The target was a DUF600 family protein from Massilia.

Target sequence: MSKKDEVVREMAGVLLEFMALTKLDWDATYFRFASPGGGTTSSEWLYRKNRELDYFQGIAQLEMTYQTTLEKLAENLSAEIVSEGRERPVVIVATVDSEKNYNLKFDYKNPSALEIRPLSLGMANSYFGDEIVIDKNIEGFQEHLKGLAS

Its site centred on a helical face where two acids, Glu10 and Glu17, flanked Gly13, with Arg9, Leu16 and Leu21 nearby. Another helical stretch contributed Thr65, Tyr66 and Tyr66's neighbour one turn along, Thr69, while Lys100 and Tyr102 lay in a strand.

The binder was a nanobody, numbered sequentially here, which started as: AVQLQASGGGFVQPGGSLRLSCAASGFTDPRISMGWFRQAPGKEREFVSYIRAIVGWTYYEDSVKGRFTISRDNSKNTVYLQMNSLRAEDTATYYCAAGTSPGKLSSEEEVDYWGQGTQVTVSS

Co-folded model of the target and the binder:
Amino acid sequence: MSKKDEVVREMAGVLLEFMALTKLDWDATYFRFASPGGGTTSSEWLYRKNRELDYFQGIAQLEMTYQTTLEKLAENLSAEIVSEGRERPVVIVATVDSEKNYNLKFDYKNPSALEIRPLSLGMANSYFGDEIVIDKNIEGFQEHLKGLAS
Amino acid sequence: AVQLQASGGGFVQPGGSLRLSCAASGFTDPRISMGWFRQAPGKEREFVSYIRAIVGWTYYEDSVKGRFTISRDNSKNTVYLQMNSLRAEDTATYYCAAGTSPGKLSSEEEVDYWGQGTQVTVSS
Repeated sequence: MSKKDEVVREMAGVLLEFMALTKLDWDATYFRFASPGGGTTSSEWLYRKNRELDYFQGIAQLEMTYQTTLEKLAENLSAEIVSEGRERPVVIVATVDSEKNYNLKFDYKNPSALEIRPLSLGMANSYFGDEIVIDKNIEGFQEHLKGLAS
Repeated sequence: AVQLQASGGGFVQPGGSLRLSCAASGFTDPRISMGWFRQAPGKEREFVSYIRAIVGWTYYEDSVKGRFTISRDNSKNTVYLQMNSLRAEDTATYYCAAGTSPGKLSSEEEVDYWGQGTQVTVSS
């Protein structure tokens, strides 16, 4: 297992652990980290239940603690990608479902990478992307960057 | 007060096995990850293995993968390290460690609690 794959597994584990602690009814969760360069970053985190997306409510302290760790892991993942000689991603979206499947999406060109859009504006799907095809082999995860080849 | 008590160290020949135990007391937070570090004489303390709180996923330093197995018995509040195929380079003081999730317990700065060491000596 590569160093990159270890970081991906850690991110999935952190996401799964958080969702278990929330006691929410959920079927997927999405963590988006944007780091387009120049020192400014952002992240946003949602969960899905029955095709509806929502923010976490009433657990801000727990969420912030976990979000900070996820941001560090996302930075580590970018560093491992670059150390392997690959292009640095500007956006990473990590997804896990309640069946413990996970997937990552990378975006290498995004002029609006730092733009944050609340759900009340109906724009969360364009921000996080379409539903993720889940890789059932959690130990052998392969990066597949749908839409990024265009 | 959180306390970690490690045991099970000893002398063993190369290729032998040992099982370390670490009993934890005083935890009220279910978010406690537990693991093991080791320190050989004259070297810095290094990560060996940890088991993540709640989801129970396990992590290993590369040199011990396939030889060491970490496990946790929640009914006894105890973590174990089964060490097989021991080598001379595994000789060290082994320290039980605990930290509150989501911290990555493979890093010393994420460790909140240390146990006393237990000596493992692998020698022919």

Its CDR2 supplied most of the contacts, with Arg52 bridging both target acids and Trp57 covering Gly13. All structures and changes in binding were computed rather than measured, reflecting how a structure prediction model rated each variant's interface. Each step modified the best design so far, called the parent.

## Step 1: V55H+Y59H

V55H+Y59H sent computed binding down sharply. In the parent's CDR2, Val55 lay against target Leu16 and Glu17, and Tyr59 against Glu10. The variant could not be placed reliably, leaving the effect of each histidine unclear.

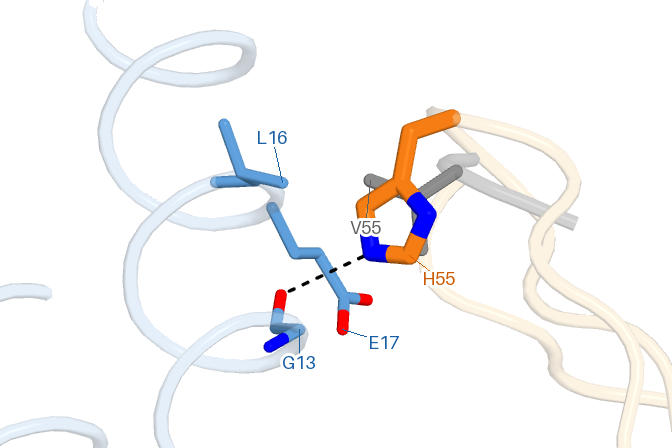
V55H is shown with the old side chain in gray, the new in orange, and target Gly13, Leu16 and Glu17 in blue. Here and below, any dashes link polar atoms that lie close in one sampled model; the discussion ignores those that don't recur across predictions.

## Step 2: G56D+E110N

Predicted affinity rose with G56D+E110N, which became the parent. Neither position, in CDR2 and CDR3 respectively, touched the target consistently before or after. Elsewhere, binder Arg52 gained target Val14, while binder Val55 and Ser101 lost Glu17. These shifts did not readily explain the gain.

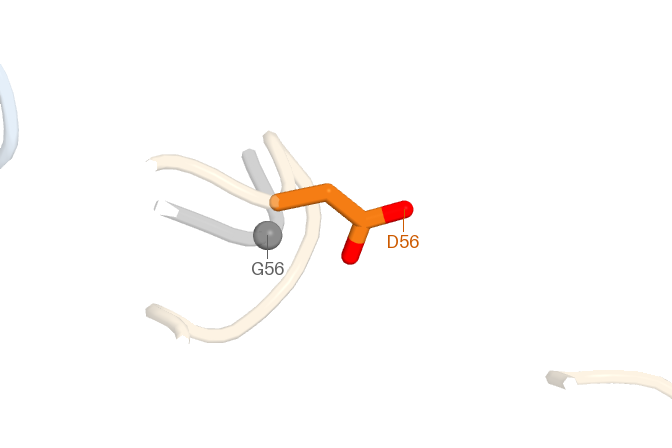
G56D is shown with no target residue near enough to draw.

## Step 3: V55I+Y59H

V55I+Y59H left computed binding about level and was not kept. Binder Ile55 retained target Leu16 and added Gly13, while His59 lost Arg9 but hydrogen-bonded to Glu10. Tolerance of Y59H here suggested that His55, polar beside a leucine, had caused the trouble in step 1, although the parents differed.

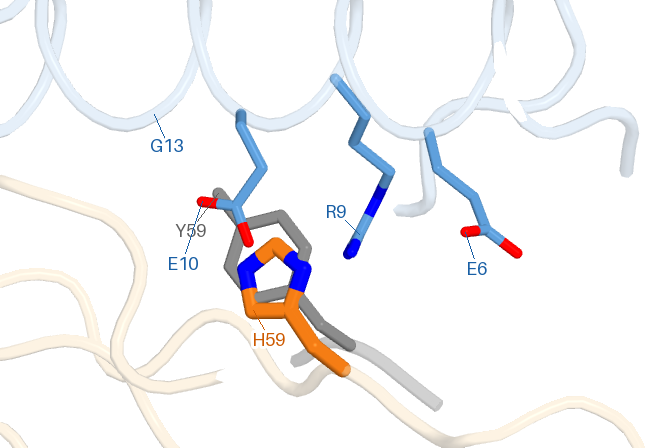
Y59H is shown near target Glu6, Arg9, Glu10 and Gly13.

## Step 4: R31K+R52K

With R31K+R52K, predicted affinity fell. In CDR1, Lys31 kept target Leu21 and added Tyr66. Binder Lys52 formed a salt bridge only with Glu17, whereas arginine had also held Glu10. Arginine's broad guanidinium group probably spanned the acids better than a single amine could.

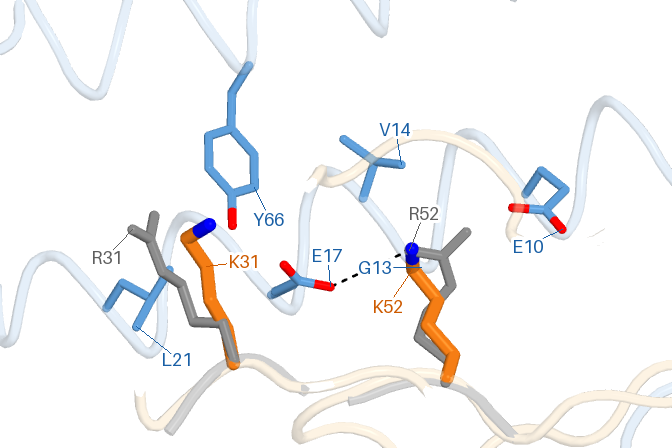
R31K+R52K is shown near target Glu10, Glu17, Leu21 and Tyr66, with the old binder overlaid on the new pose.

## Step 5: R52M+Y59G

Computed binding went down steeply with R52M+Y59G. Binder Met52 still covered target Gly13 and Val14 but formed no salt bridges, and Gly59 gave up Arg9 and Glu10. Binder Tyr50 also lost its hydrogen bond to Glu10. New backbone hydrogen bonds from binder Ala53 and Ile54 to Glu17 apparently could not compensate.

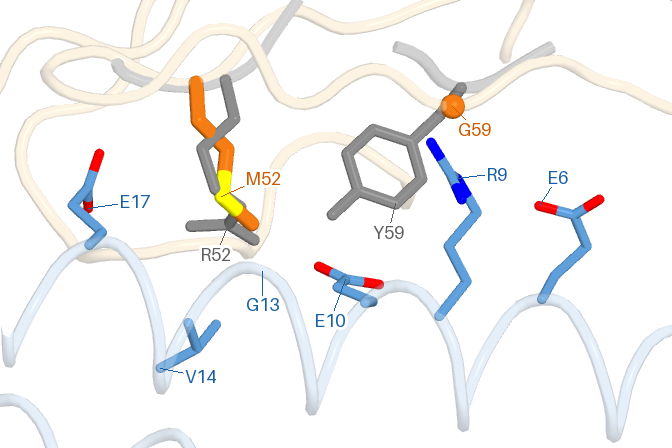
R52M+Y59G is shown near target Arg9, Glu10, Gly13, Val14 and Glu17.

## Step 6: I32L+T58W

I32L+T58W raised predicted affinity and was carried forward. In CDR2, Trp58 preserved the backbone hydrogen bond to target Arg9 and also rested against that residue, plausibly because aromatic rings pair well with arginine. Binder Tyr59 switched its hydrogen bond from the Arg9 backbone to Glu10. Position 32 in CDR1 had no lasting target contact either way, though an indirect contribution remained possible.

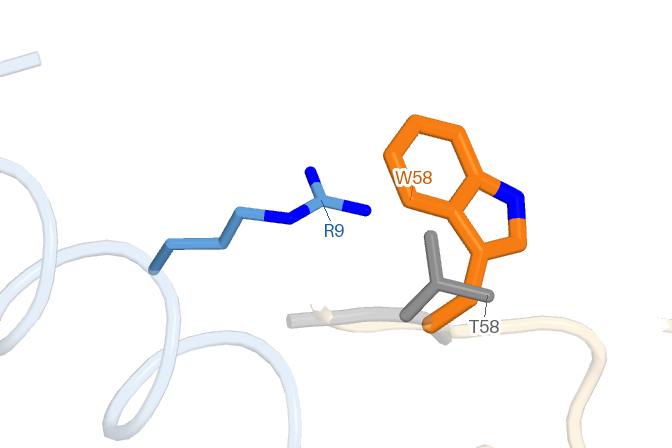
T58W is shown beside target Arg9.

## Step 7: Y50K+Y59F

After Y50K+Y59F, computed binding went down. Both CDR2 tyrosines had hydrogen-bonded to target Glu10. Lys50 formed a salt bridge instead, while Phe59 kept its packing but lacked the bonding hydroxyl, and binder Lys104 lost contact with Glu10. Extra positive charge seemed a poor exchange for the two hydroxyls.

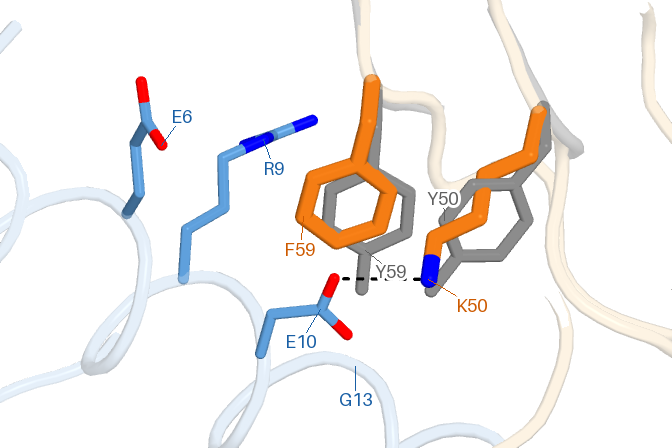
Y50K+Y59F is shown near target Glu6, Arg9, Glu10 and Gly13.

## Step 8: I54V+V55Q

Predicted affinity fell with I54V+V55Q. In CDR2, Val54 kept target Leu21 and added Ala20. Gln55 retained Leu16, traded Glu17 for Ala20 and hydrogen-bonded to Lys100, while binder Lys104 lost Glu10. Placing a polar amide against Leu16 may have cost more than the new bond returned.

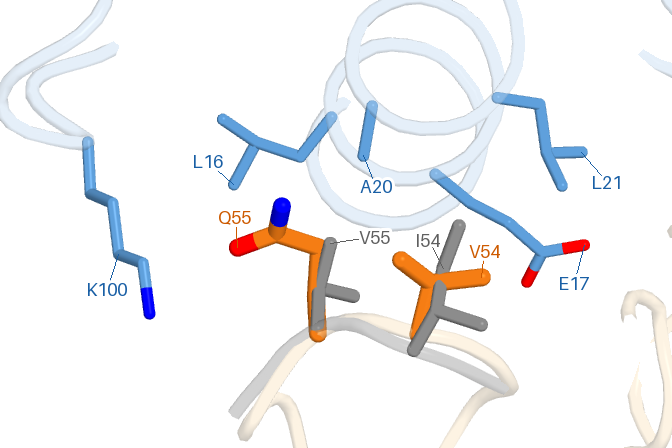
I54V+V55Q is shown near target Leu16, Glu17, Ala20, Leu21 and Lys100.

## Step 9: D56G+S106T

D56G+S106T brought a large fall in predicted affinity and left no dependable model of the complex. Binder Asp56 had only grazed target Lys100, and Ser106 in CDR3 had no regular partner, so contacts explained little. Glycine may have loosened CDR2, although the starting design had docked with Gly56.

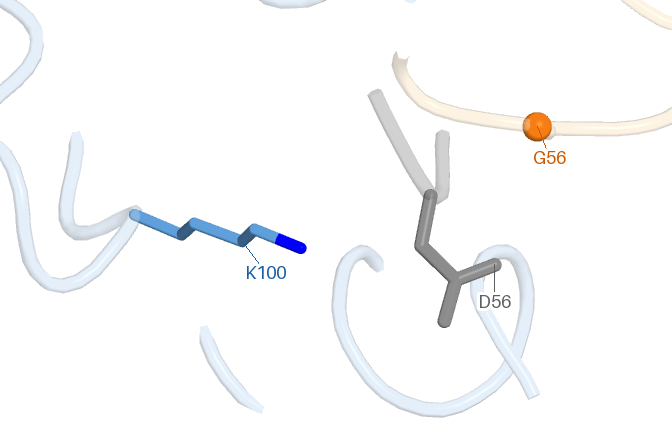
D56G is shown near target Lys100.

## Step 10: I54F+Y59R

Computed binding went down with I54F+Y59R. Binder Phe54, though larger, still reached only target Leu21. Arg59 formed salt bridges with target Glu6 and Glu10 but lost tyrosine's packing against Arg9 and Glu10, hinting that a ring suited this position better than a charge.

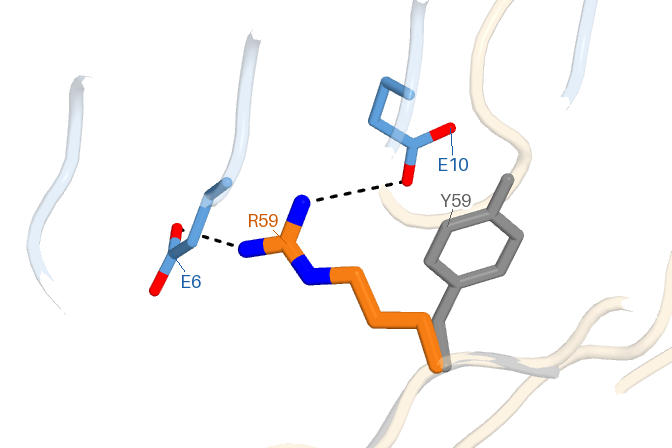
Y59R is shown near target Glu6 and Glu10, with the old binder overlaid on the new pose.

## Step 11: A53L+I54A

With A53L+I54A, computed binding went up, giving a new parent. Binder Leu53 lost alanine's faint contact with target Glu17, and Ala54 left Leu21, merely brushing Glu17 and Ala20. Binder Val55, however, gained a backbone hydrogen bond to Lys100. The two substitutions may have let CDR2 settle more favorably.

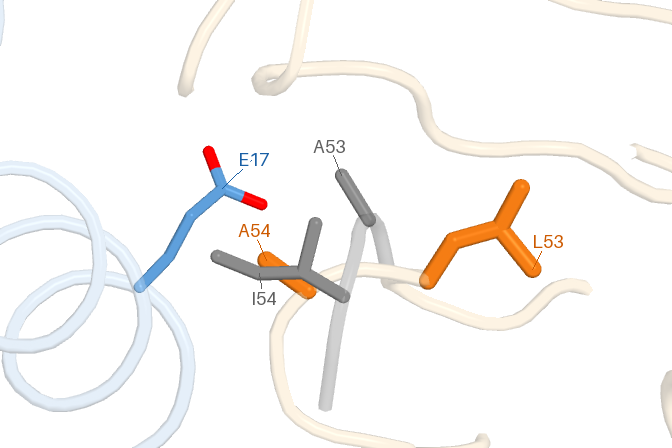
A53L+I54A is shown near target Glu17, with the old binder overlaid on the new pose.

## Step 12: W57E+P102W

Predicted affinity fell steeply with W57E+P102W, and no reliable arrangement emerged. Binder Trp57 had hydrogen-bonded to the target's Arg9 backbone and covered Arg9, Ala12, Gly13, Leu16, Lys100 and Tyr102. Pro102 in CDR3 had rested on target Thr65, Tyr66 and Thr69. Glutamate probably could not replace the broad indole, though bulk at binder position 102 may also have hurt.

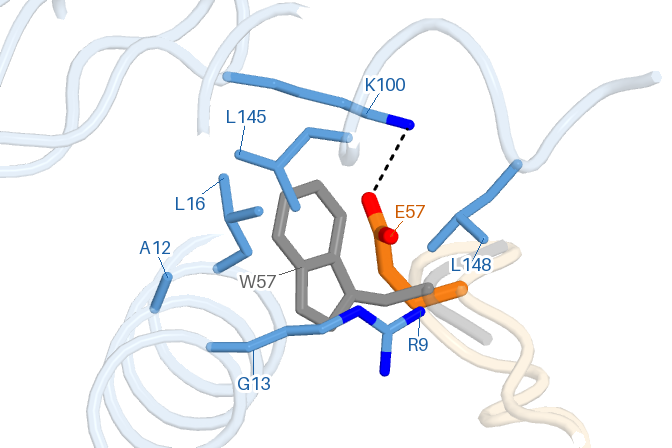
W57E is shown near target Arg9, Ala12, Gly13, Leu16 and Lys100.

## Step 13: W57A+W58F

W57A+W58F drove computed binding far down, and the binder shifted. Its Ala57 only skimmed target Gly13, while Phe58 kept the backbone bond to Arg9 but leaned on His144 instead. Removing the large ring over Gly13, where the target had no side chain to fill the gap, was the likelier cause.

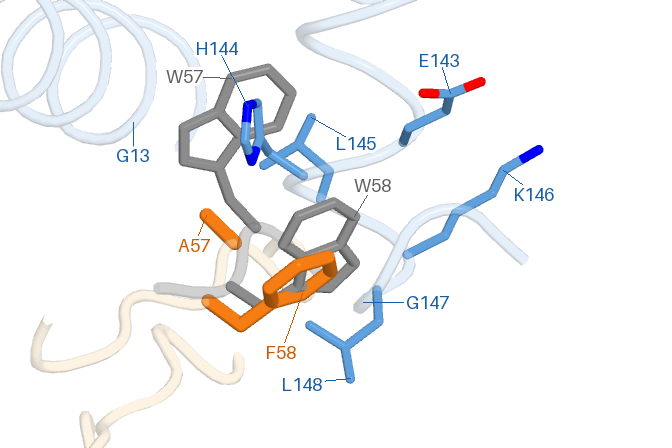
W57A+W58F is shown near target Gly13 and Glu143 through Leu148.

## Step 14: W57S+P102Y

A large drop in predicted affinity followed W57S+P102Y, with the binder's placement uncertain. Serine was presumably too small to cover the target around Gly13, and tyrosine may have crowded proline's spot against target Thr65, Tyr66 and Thr69. The two effects could not be separated.

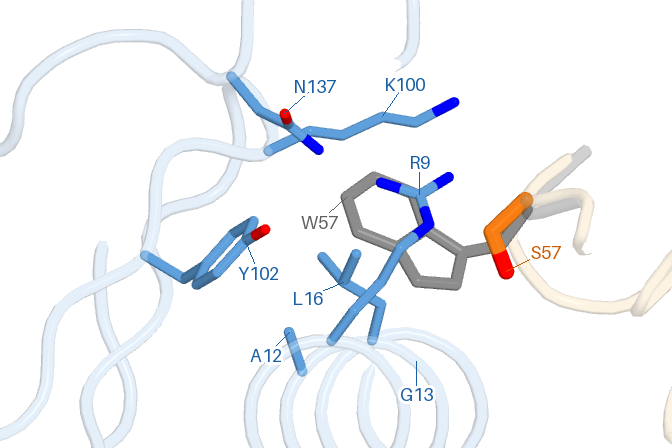
W57S is shown near target Arg9, Gly13, Leu16 and Tyr102, with the variant overlaid on the earlier pose.

## Step 15: R31K+W58N

Predicted affinity held roughly steady with R31K+W58N, so the parent stayed. Binder Lys31 again added target Tyr66 to Leu21. Asn58 kept the backbone bond to target Arg9 and replaced ring packing with another hydrogen bond, while binder Tyr59 lost its bond to Glu10. Tolerance of R31K pointed toward R52K as the liability in step 4.

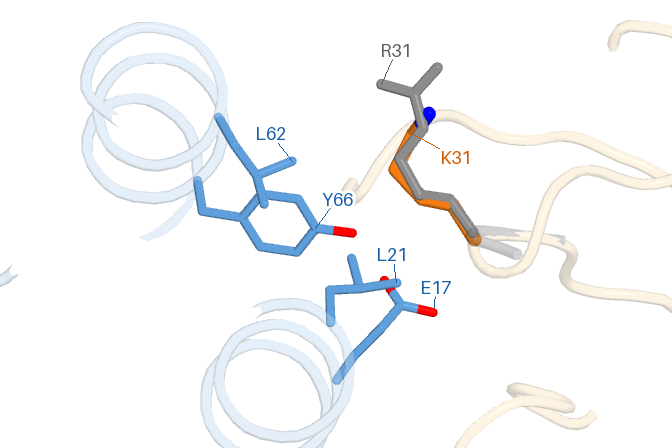
R31K is shown near target Glu17, Leu21, Leu62 and Tyr66.

## Step 16: V55G+Y59A

V55G+Y59A lowered computed binding greatly, and the variant could not be docked with confidence. Trimming both binder side chains probably removed too much packing: Val55 had covered target Leu16 and Glu17, and Tyr59 had covered Arg9 and Glu10.

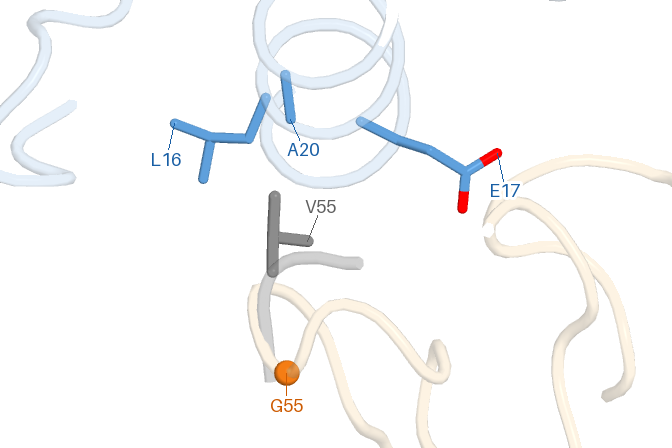
V55G is shown near target Leu16, Glu17 and Ala20, with the variant overlaid on the earlier pose.

## Step 17: R52K+V55T

With R52K+V55T, predicted affinity fell sharply. Binder Thr55 preserved valine's contacts, but Lys52 held only target Glu17, losing Glu10, Gly13 and Val14. Binder Tyr50 and Tyr59 also lost their hydrogen bonds to Glu10, suggesting that arginine had helped organize that network, though threonine's polarity may have contributed.

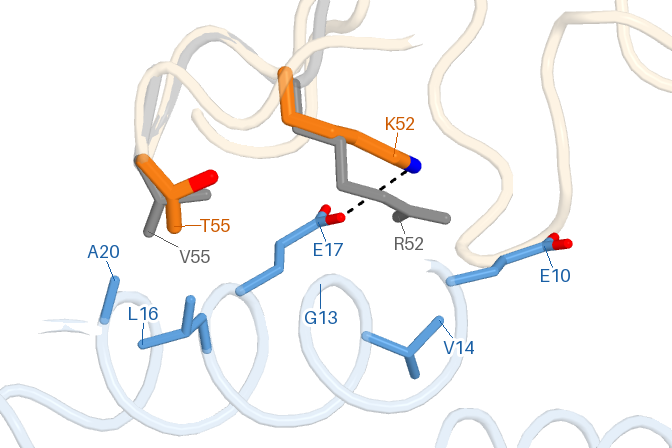
R52K+V55T is shown near target Glu10, Gly13, Val14, Leu16 and Glu17.

## What the predictions favored

The best design came from step 11 and carried I32L+A53L+I54A+G56D+T58W+E110N, with predicted affinity far above that of the start.

Final sequence: AVQLQASGGGFVQPGGSLRLSCAASGFTDPRLSMGWFRQAPGKEREFVSYIRLAVDWWYYEDSVKGRFTISRDNSKNTVYLQMNSLRAEDTATYYCAAGTSPGKLSSEENVDYWGQGTQVTVSS

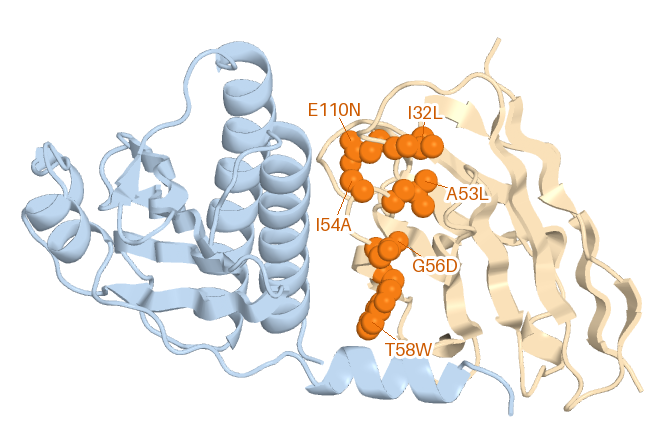
The final complex is shown with the target pale blue, the binder pale orange, and side chains differing from the start as orange spheres.

The predictions favored an interface carried by CDR2: arginine at 52 to span target Glu10 and Glu17, tryptophan at 57 over Gly13, and a branched hydrophobic residue at 55 against Leu16. Tyrosines at binder positions 50 and 59 suited Glu10, with histidine apparently tolerated at 59. Position 58 accepted tryptophan or asparagine beside target Arg9. Binder Leu53, Ala54, Asp56 and Pro102 seemed worth keeping, though none was tested alone.

The predictions disfavored variants that replaced binder Arg52, even with lysine, shrank Trp57, put polar residues or glycine at 55, or stripped the ring from 59. Exchanging the tyrosines for positive side chains also fared poorly, despite the acids on the target.